Engineer: The target is mitochondrial glutathione S-transferase 3 from Chlamydomonadales: MKFMPVQQVKSPRSLFRSHQALPRDAPRVRTHAAIASAPLTMASAPKEFGLVAGVVAASWMVHHGFMGVKVMQARKKYKVDYPALYATTENCPDAQARKAFNCVQRGHQNSLENQPIFLALLVTAGLKHPITAATAGAIYLVGRVMYMQGYSTGDPDKRMRGSILYAGLFTLVGIVCKWGFQAATALLSK

The starting minibinder is: SLSEAEELAKSHEKAVDIIAKVYKENVKDIEKEAEKDIEETGDKEGAEAVAKEQKDELLNDIAFYLAVNLGPQQGQRFRELARQ

This is the structural model for those sequences.
């Protein structure tokens, strides 16, 4: 009310009552600072997150070990030397050999092009659902092995032998999108 | 914990089952391509050798990466399912 003696009130008491009308002892600033101050530490990662780290290591084995070796073997077989990325009519005049090498290289390059997004989705999804994310990541990596084997036959259409990789990928995308939607919905309904 | 280990084992078994099914679908596709190659080239022995090499390579590579990601028992389980 008001007996508002608004003089000292006009400032202090009005502000004080306005302050009391805002109520909670957990001001939004403190809450936001607490959330922001502790993301993604080892102390805040779920116990099973080591499974995700294992899939990250396996991603290196697949993309840089397995596929790297296949490309090096193809360079020897088709005589496509460094620094060329792809076979050309100049460095590989035989059309069949040129196509066969370029299929191997394209399978590797497509996989490397997609690896950063895969790793980002894997790590992010693993913060919410580490067992599901690590398993989806393993399915993705097996799919990439199948993709590379199919491409390495020299027929680009056979890369679809690895199409199961999309089941792994879409599981990870689904986890990340759901988490983002839930966070946005929670903030907007407050 | 035991509950987390059970959830993990269930997740791994489902993944291996799906991968084995997809491997068998790929085997059918490899064999279909071999039939086309025989029809086009007349070289049955050569086409069958290529198909065998592709199936064996795929089997061994999948089993290896399943063993690395999910444990050696799951790589072996994949080999068993693939033989069925």
């Amino acid at each position: 009310m008001k007996f508002m003696p608004v003089q000292q009130v006009k400032s202090p008491r009005s502000l004080f009552r306005s302050h009391q009308a805002l109520p909670r002892d957990a001001p939004r600033v403190r809450t936001h600072a607490a959330i922001a101050s502790a993301p993604l530490t080892m102390a805040s990662a779920p116990k099973e997150f080591g499974l995700v780290a294992g899939v990250v290591a396996a991603s290196w084995m697949v993309h840089h070990g397995f596929m790297g070796v296949k490309v090096m073997q193809a360079r020897k077989k088709y005589k496509v030397d460094y620094p060329a990325l792809y076979a050309t009519t100049e460095n590989c005049p035989d059309a069949q050999a040129r196509k066969a090498f370029n299929c191997v290289q394209r399978g590797h390059q497509n996989s490397l092009e997609n690896q950063p997004i895969f790793l980002a989705l894997l790590v992010t999804a693993g913060l919410k659902h580490p067992i599901t994310a690590a398993t989806a990541g393993a399915i993705y990596l097996v799919g990439r092995v199948m993709y590379m084997q199919g491409y390495s036959t020299g027929d680009p259409d056979k890369r679809m032998r690895g199409s199961i990789l999309y089941a792994g990928l879409f599981t990870l995308v689904g986890i990340v999108c759901k988490w983002g939607f839930q966070a946005a919905t929670a903030l907007l309904s407050k | 914990s035991l509950s987390e280990a059970e959830e993990l084992a269930k997740s791994h078994e489902k993944a291996v089952d799906i991968i084995a099914k997809v491997y068998k679908e790929n085997v059918k596709d490899i064999e279909k391509e071999a039939e086309k190659d025989i029809e086009e080239t007349g070289d049955k022995e050569g086409a069958e050798a290529v198909a065998k090499e592709q199936k064996d390579e795929l089997l061994n590579d999948i089993a290896f990466y399943l063993a690395v990601n999910l444990g050696p028992q799951q790589g072996q389980r994949f080999r068993e399912l693939a033989r069925q």

Analyst: Every structure and binding outcome here is a computer prediction, not a measurement.

Engineer: The first mutant changes binder glutamine 54 to serine. Gln54, in helix 2, hydrogen-bonds to target Arg161. Is that a predicted gain, loss, or wash?

Analyst: A large predicted loss, so the starting design remains the parent. Ser54 only grazes target Gln149, and binder Ile18, Leu66 and Leu70 lose their packing too. Serine is probably too short to reach the arginine.

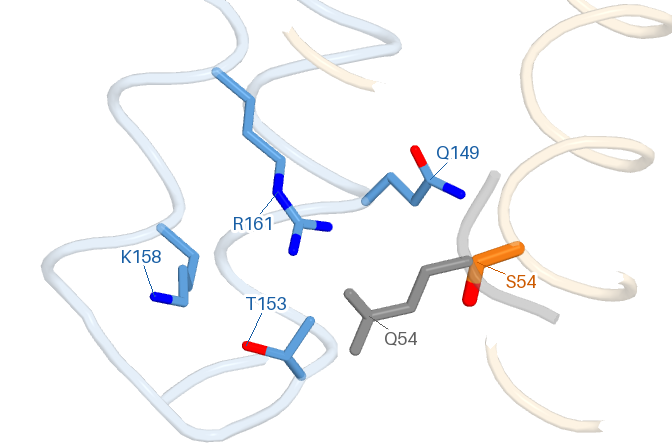
Glutamine 54 to serine, with the old side chain gray, the new one orange, and target Gln149, Thr153, Lys158 and Arg161 blue. These views use one predicted model apiece and draw its polar contacts as dashes; the text goes by what most predictions agree on, which may be fewer bonds.

Engineer: Binder Asn26, in helix 1, rests against target Arg161 and hydrogen-bonds to its backbone. How does asparagine 26 to tryptophan look for binding?

Analyst: Poor; predicted binding deteriorates sharply. The mutant has no reliable pose, so its contacts are unknown. The bulky indole may not fit where a small amide approaches the target's backbone.

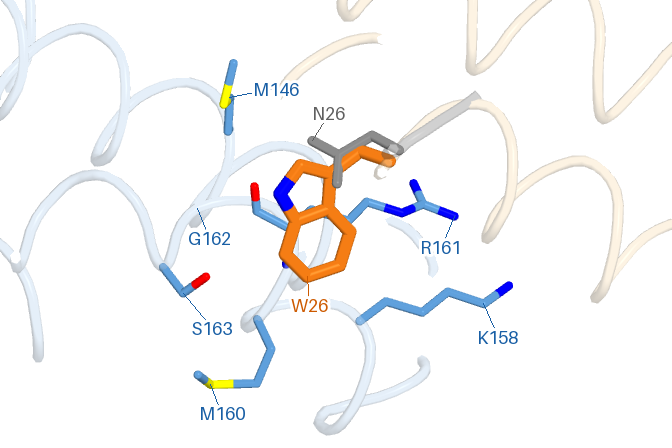
Asparagine 26 to tryptophan, laid onto the parent's pose, with target Met146, Met160, Arg161 and Gly162.

Engineer: Binder Glu45, in helix 2, has no lasting contact with the target. After changing glutamate 45 to serine, does the binder attach better?

Analyst: No, it is predicted to attach about as before, and the parent stays. Ser45 makes no lasting contact either, which likely explains the tolerance, although binder Glu33 stops resting against target Lys158.

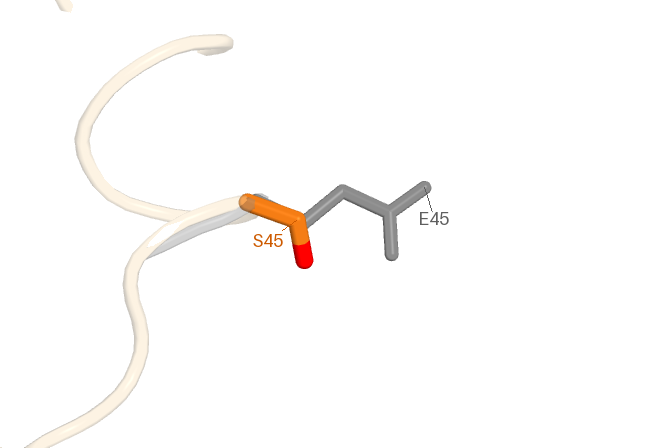
Glutamate 45 to serine, with no target residue near enough to draw.

Engineer: Binder Ile19, in helix 1, lies against target Ile139 and Val142. Would swapping the parent for the isoleucine 19 to methionine mutant improve our hit?

Analyst: No, a major predicted setback. The mutant cannot be placed with confidence, so no contacts explain it. Both residues are hydrophobic, but this patch may prefer compact, branched isoleucine to a longer, flexible chain.

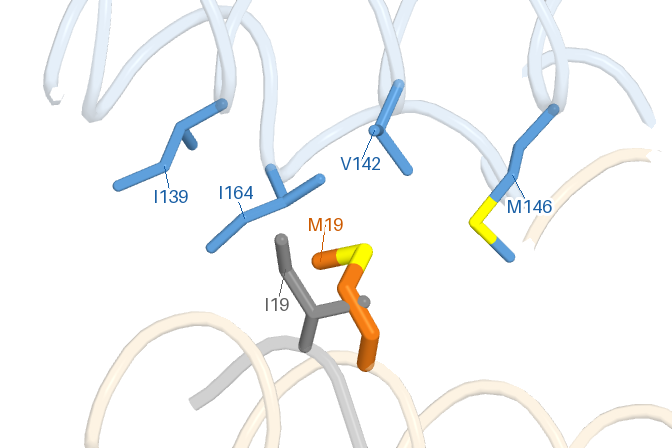
Isoleucine 19 to methionine, with target Ile139, Val142, Met146 and Ile164.

Engineer: Back to binder Gln54 and its hydrogen bond to target Arg161. Quick check on glutamine 54 to asparagine: gain, loss, or wash?

Analyst: A heavy loss in predicted binding. Asn54 misses the arginine and just brushes target Gln149, while binder Leu70 comes away from target Ala138. Asparagine keeps the amide but is one methylene shorter, which suggests that reach matters.

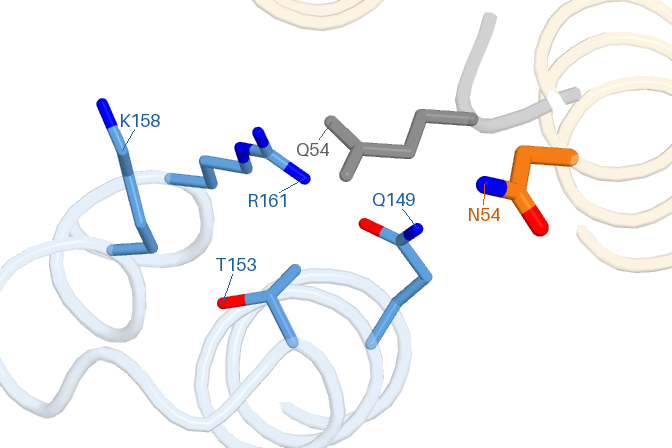
Glutamine 54 to asparagine, with target Gln149, Thr153, Lys158 and Arg161.

Engineer: Binder Leu58, in helix 2, nestles against target Met146 and Gln149. How does leucine 58 to tyrosine look?

Analyst: Poor; modelled binding is far weaker, and no dependable pose emerges. With no contacts to inspect, I can only infer that the large ring and its hydroxyl are hard to accommodate in the space leucine fills.

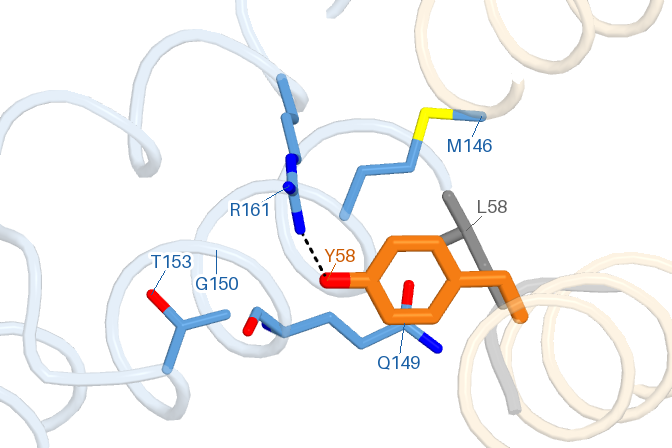
Leucine 58 to tyrosine, with target Met146, Gln149, Gly150, Thr153 and Arg161.

Engineer: Binder Glu4, early in helix 1, sits close to target Glu48. With glutamate 4 to serine, does the binder attach better than before?

Analyst: Yes, it is predicted to attach better, and this mutant becomes the parent. Ser4 hydrogen-bonds to target Glu48. The likely benefit is that a small, neutral hydrogen-bond donor replaces a negative charge that repelled the target's carboxylate.

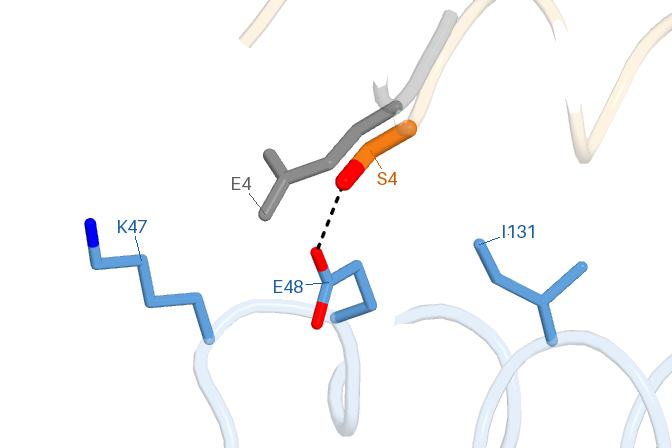
Glutamate 4 to serine, with target Lys47, Glu48 and Ile131.

Engineer: Binder Asn69, in helix 2, touches target Ala138. Would adding asparagine 69 to methionine to this parent improve our hit?

Analyst: Yes, a predicted improvement, so the parent now carries Ser4 and Met69. The methionine contacts target Ala58 and Leu141 as well as Ala138, though binder Leu70 loses its packing against that last residue. This nonpolar patch probably makes a poor home for an amide, which must shed water to sit there.

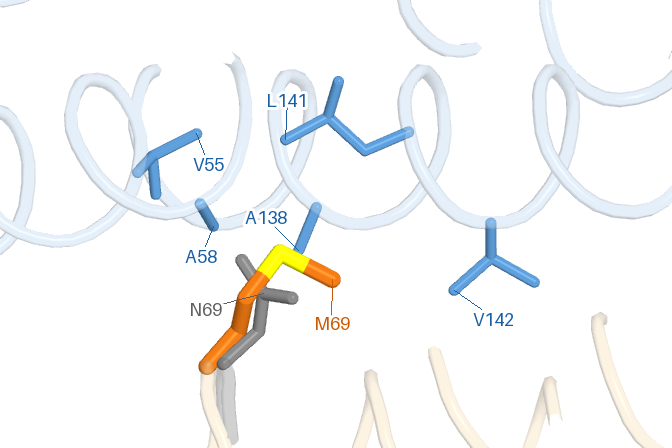
Asparagine 69 to methionine, with target Val55, Ala58, Ala138, Leu141 and Val142.

Engineer: Binder Asn26 still lies against target Arg161, bonded to its backbone. Is asparagine 26 to tyrosine a gain, loss, or wash?

Analyst: A large computed loss. Yet Tyr26 contacts target Met146 and Arg161 and hydrogen-bonds to the backbone of target Met160 and Arg161, so the contacts don't explain it. Taken with tryptophan, it suggests that large aromatics fit badly here.

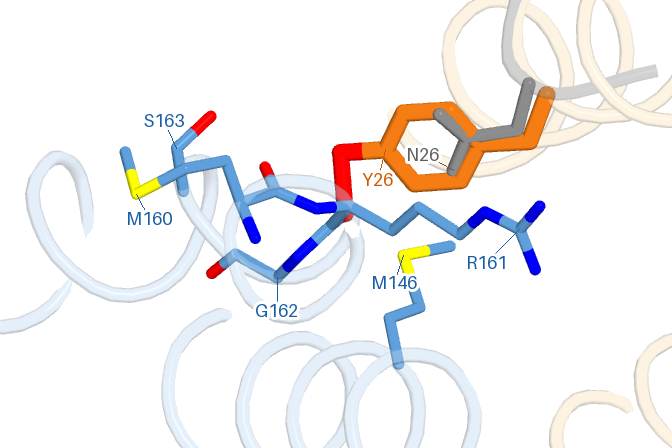
Asparagine 26 to tyrosine, with target Met146, Met160, Arg161, Gly162 and Ser163.

Engineer: Binder Met69 spans target Ala58, Ala138 and Leu141. How does methionine 69 to threonine look for binding?

Analyst: Unremarkable, with predicted binding about unchanged, so Met69 stays. Thr69 touches only target Ala138. Binder Ile19 and Leu70 pick up target Ile139 and Ala138, respectively, while binder Leu8, Val22 and Tyr65 let go of target Leu51, Met146 and Met61. Methionine's extra reach thus seems dispensable. Its earlier gain may owe more to removing the amide, or the repacking may compensate here.

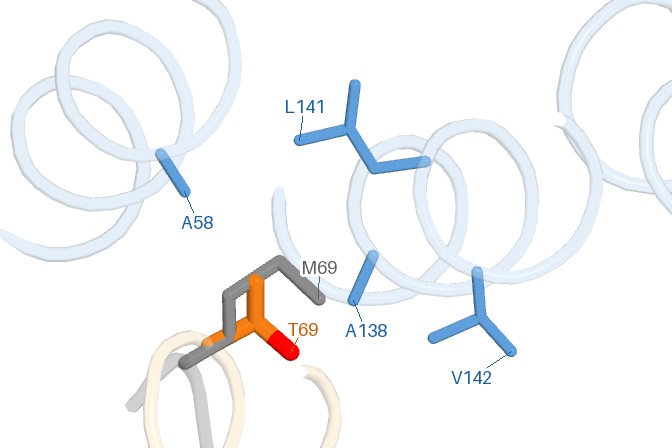
Methionine 69 to threonine, with target Ala58, Ala138, Leu141 and Val142.

Engineer: Glutamine 54 to valine puts a hydrophobic side chain where the binder hydrogen-bonds to target Arg161. Does it attach better?

Analyst: No, it is expected to attach far less well. Val54 hardly reaches target Gln149, and binder Ile30 loses target Arg161. Binder Asp29 gains salt bridges to target Lys158 and Arg161, and binder Ile19 meets target Ile139, but these apparently cannot compensate. Serine, asparagine and valine all lose glutamine's hydrogen bond, the likely common cause.

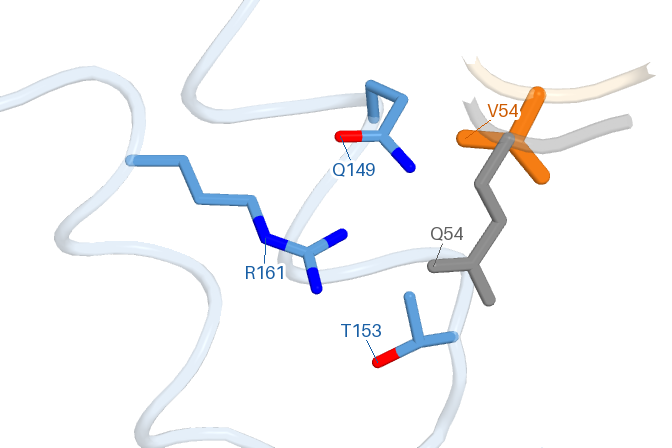
Glutamine 54 to valine, with target Gln149, Thr153 and Arg161.

Engineer: Binder Val22, in helix 1, contacts target Met146 and Ile164. Would trading the parent for the valine 22 to alanine mutant improve our hit?

Analyst: No, it's a lateral change in predicted binding, and Val22 stays. Ala22 keeps only target Ile164. Binder Ile18 loses that same residue, while binder Ile19 gains target Ile139. Valine's extra methyl groups seem to contribute little overall.

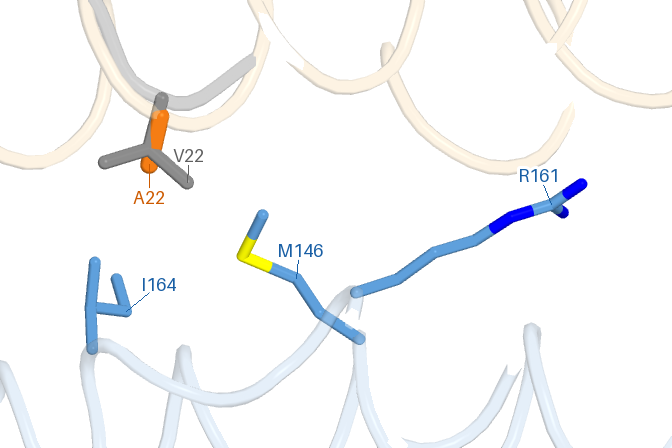
Valine 22 to alanine, with target Met146, Arg161 and Ile164.

Engineer: Binder Gln76, in helix 3, has no consistent partner on the target. Quick check on glutamine 76 to glutamate: gain, loss, or wash?

Analyst: A predicted wash, so it isn't carried forward. Glu76 finds no partner either, and its charge is probably too remote to matter. Binder Glu33 loses a salt bridge to target Arg161 at no evident cost.

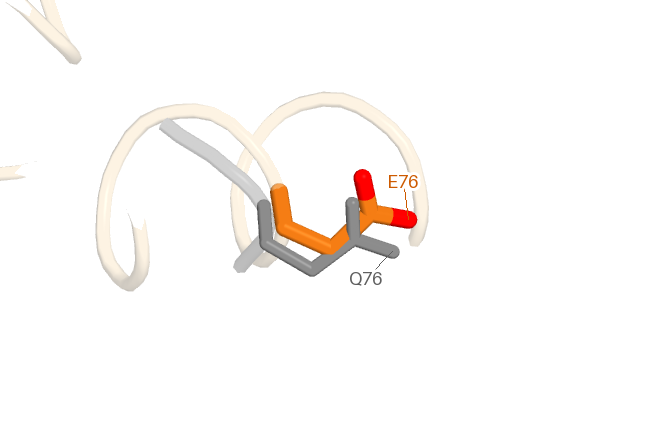
Glutamine 76 to glutamate, with no target residue close enough to show.

Engineer: Binder Ile30, in helix 1, leans on target Arg161. How does isoleucine 30 to tyrosine look?

Analyst: Poor; computed binding falls steeply. Tyr30 touches target Arg161 and Gln149, hydrogen-bonding to the latter, and binder Met69 gains target Val55. However, binder Gln54 loses its hydrogen bond to the arginine. The ring may crowd out that bond, which would fit the losses at position 54.

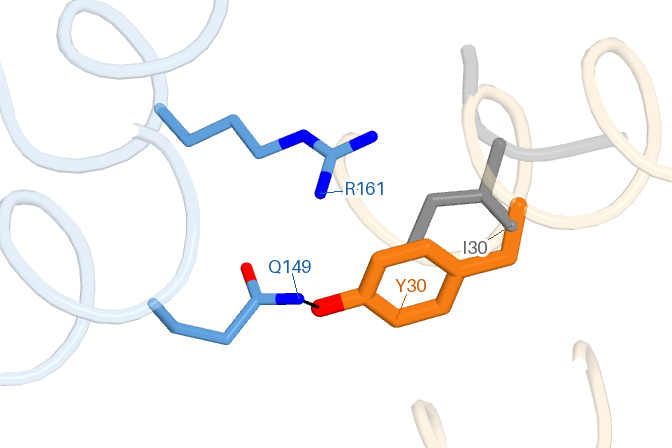
Isoleucine 30 to tyrosine, with target Gln149 and Arg161.

Engineer: Binder Leu70, in helix 2, only skims target Ala138 in this parent. After leucine 70 to tyrosine, does the binder attach better?

Analyst: No, it is predicted to attach much less well. Tyr70 settles against target Ala138, but binder Leu66 loses target Val142 and binder Met69 loses target Leu141. The larger ring may prop its neighbours away from the surface.

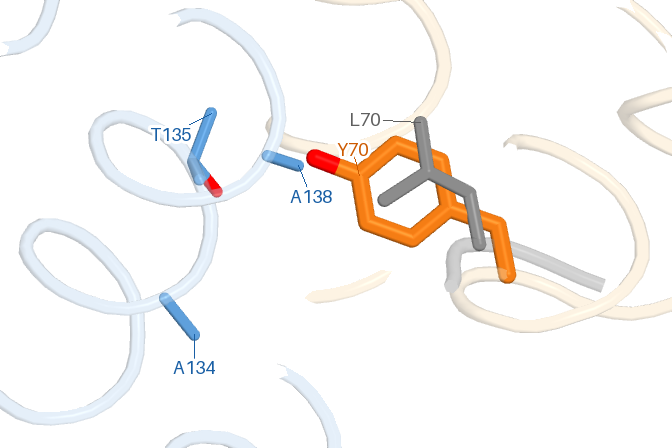
Leucine 70 to tyrosine, with target Ala134, Thr135 and Ala138.

Engineer: Which design ranks highest overall?

Analyst: The one combining glutamate 4 to serine with asparagine 69 to methionine. Its predicted binding is far better than the starting design's, and its interface is modelled with confidence. Its sequence is: SLSSAEELAKSHEKAVDIIAKVYKENVKDIEKEAEKDIEETGDKEGAEAVAKEQKDELLNDIAFYLAVMLGPQQGQRFRELARQ

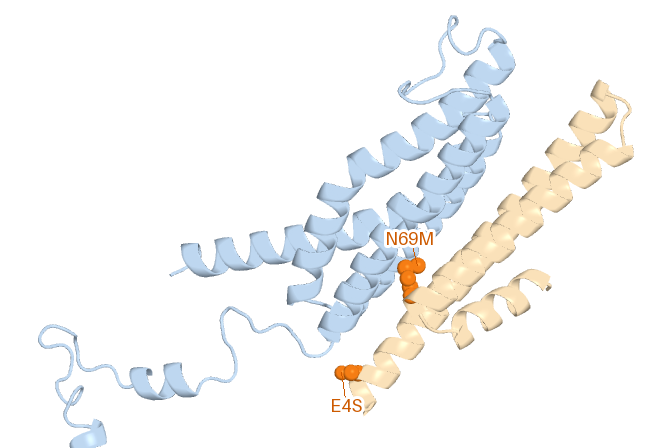
The whole complex, with the target pale blue, the binder pale orange, and binder Ser4 and Met69 as orange spheres.

Engineer: What does this target want from a binder?

Analyst: The predictions favor a closely fitted hydrophobic face with well-placed polar groups around it. Binder Ile19, Leu58, Ile62 and Leu66 cover the region of target Val142 and Met146, with branched aliphatic side chains preferred to the replacements tried at 19 and 58. Binder Phe64, Tyr65 and Val68 gather around target Met61, though no mutant tests them.

Around target Arg161, the predictions favor binder Gln54 for its long hydrogen-bonding amide, Asn26 for its compact one, and Ile30 for packing. Near target Glu48, they favor a neutral donor such as serine at binder position 4 over another negative charge. At binder position 69, methionine beats asparagine, and threonine does about as well as methionine. Position 22 tolerates alanine, and positions 45 and 76 tolerate the polar swaps tried.

They argue against shortening binder residue 54, putting methionine at 19, or placing large aromatics at 26, 30, 58 or 70, even where a ring makes new contacts of its own.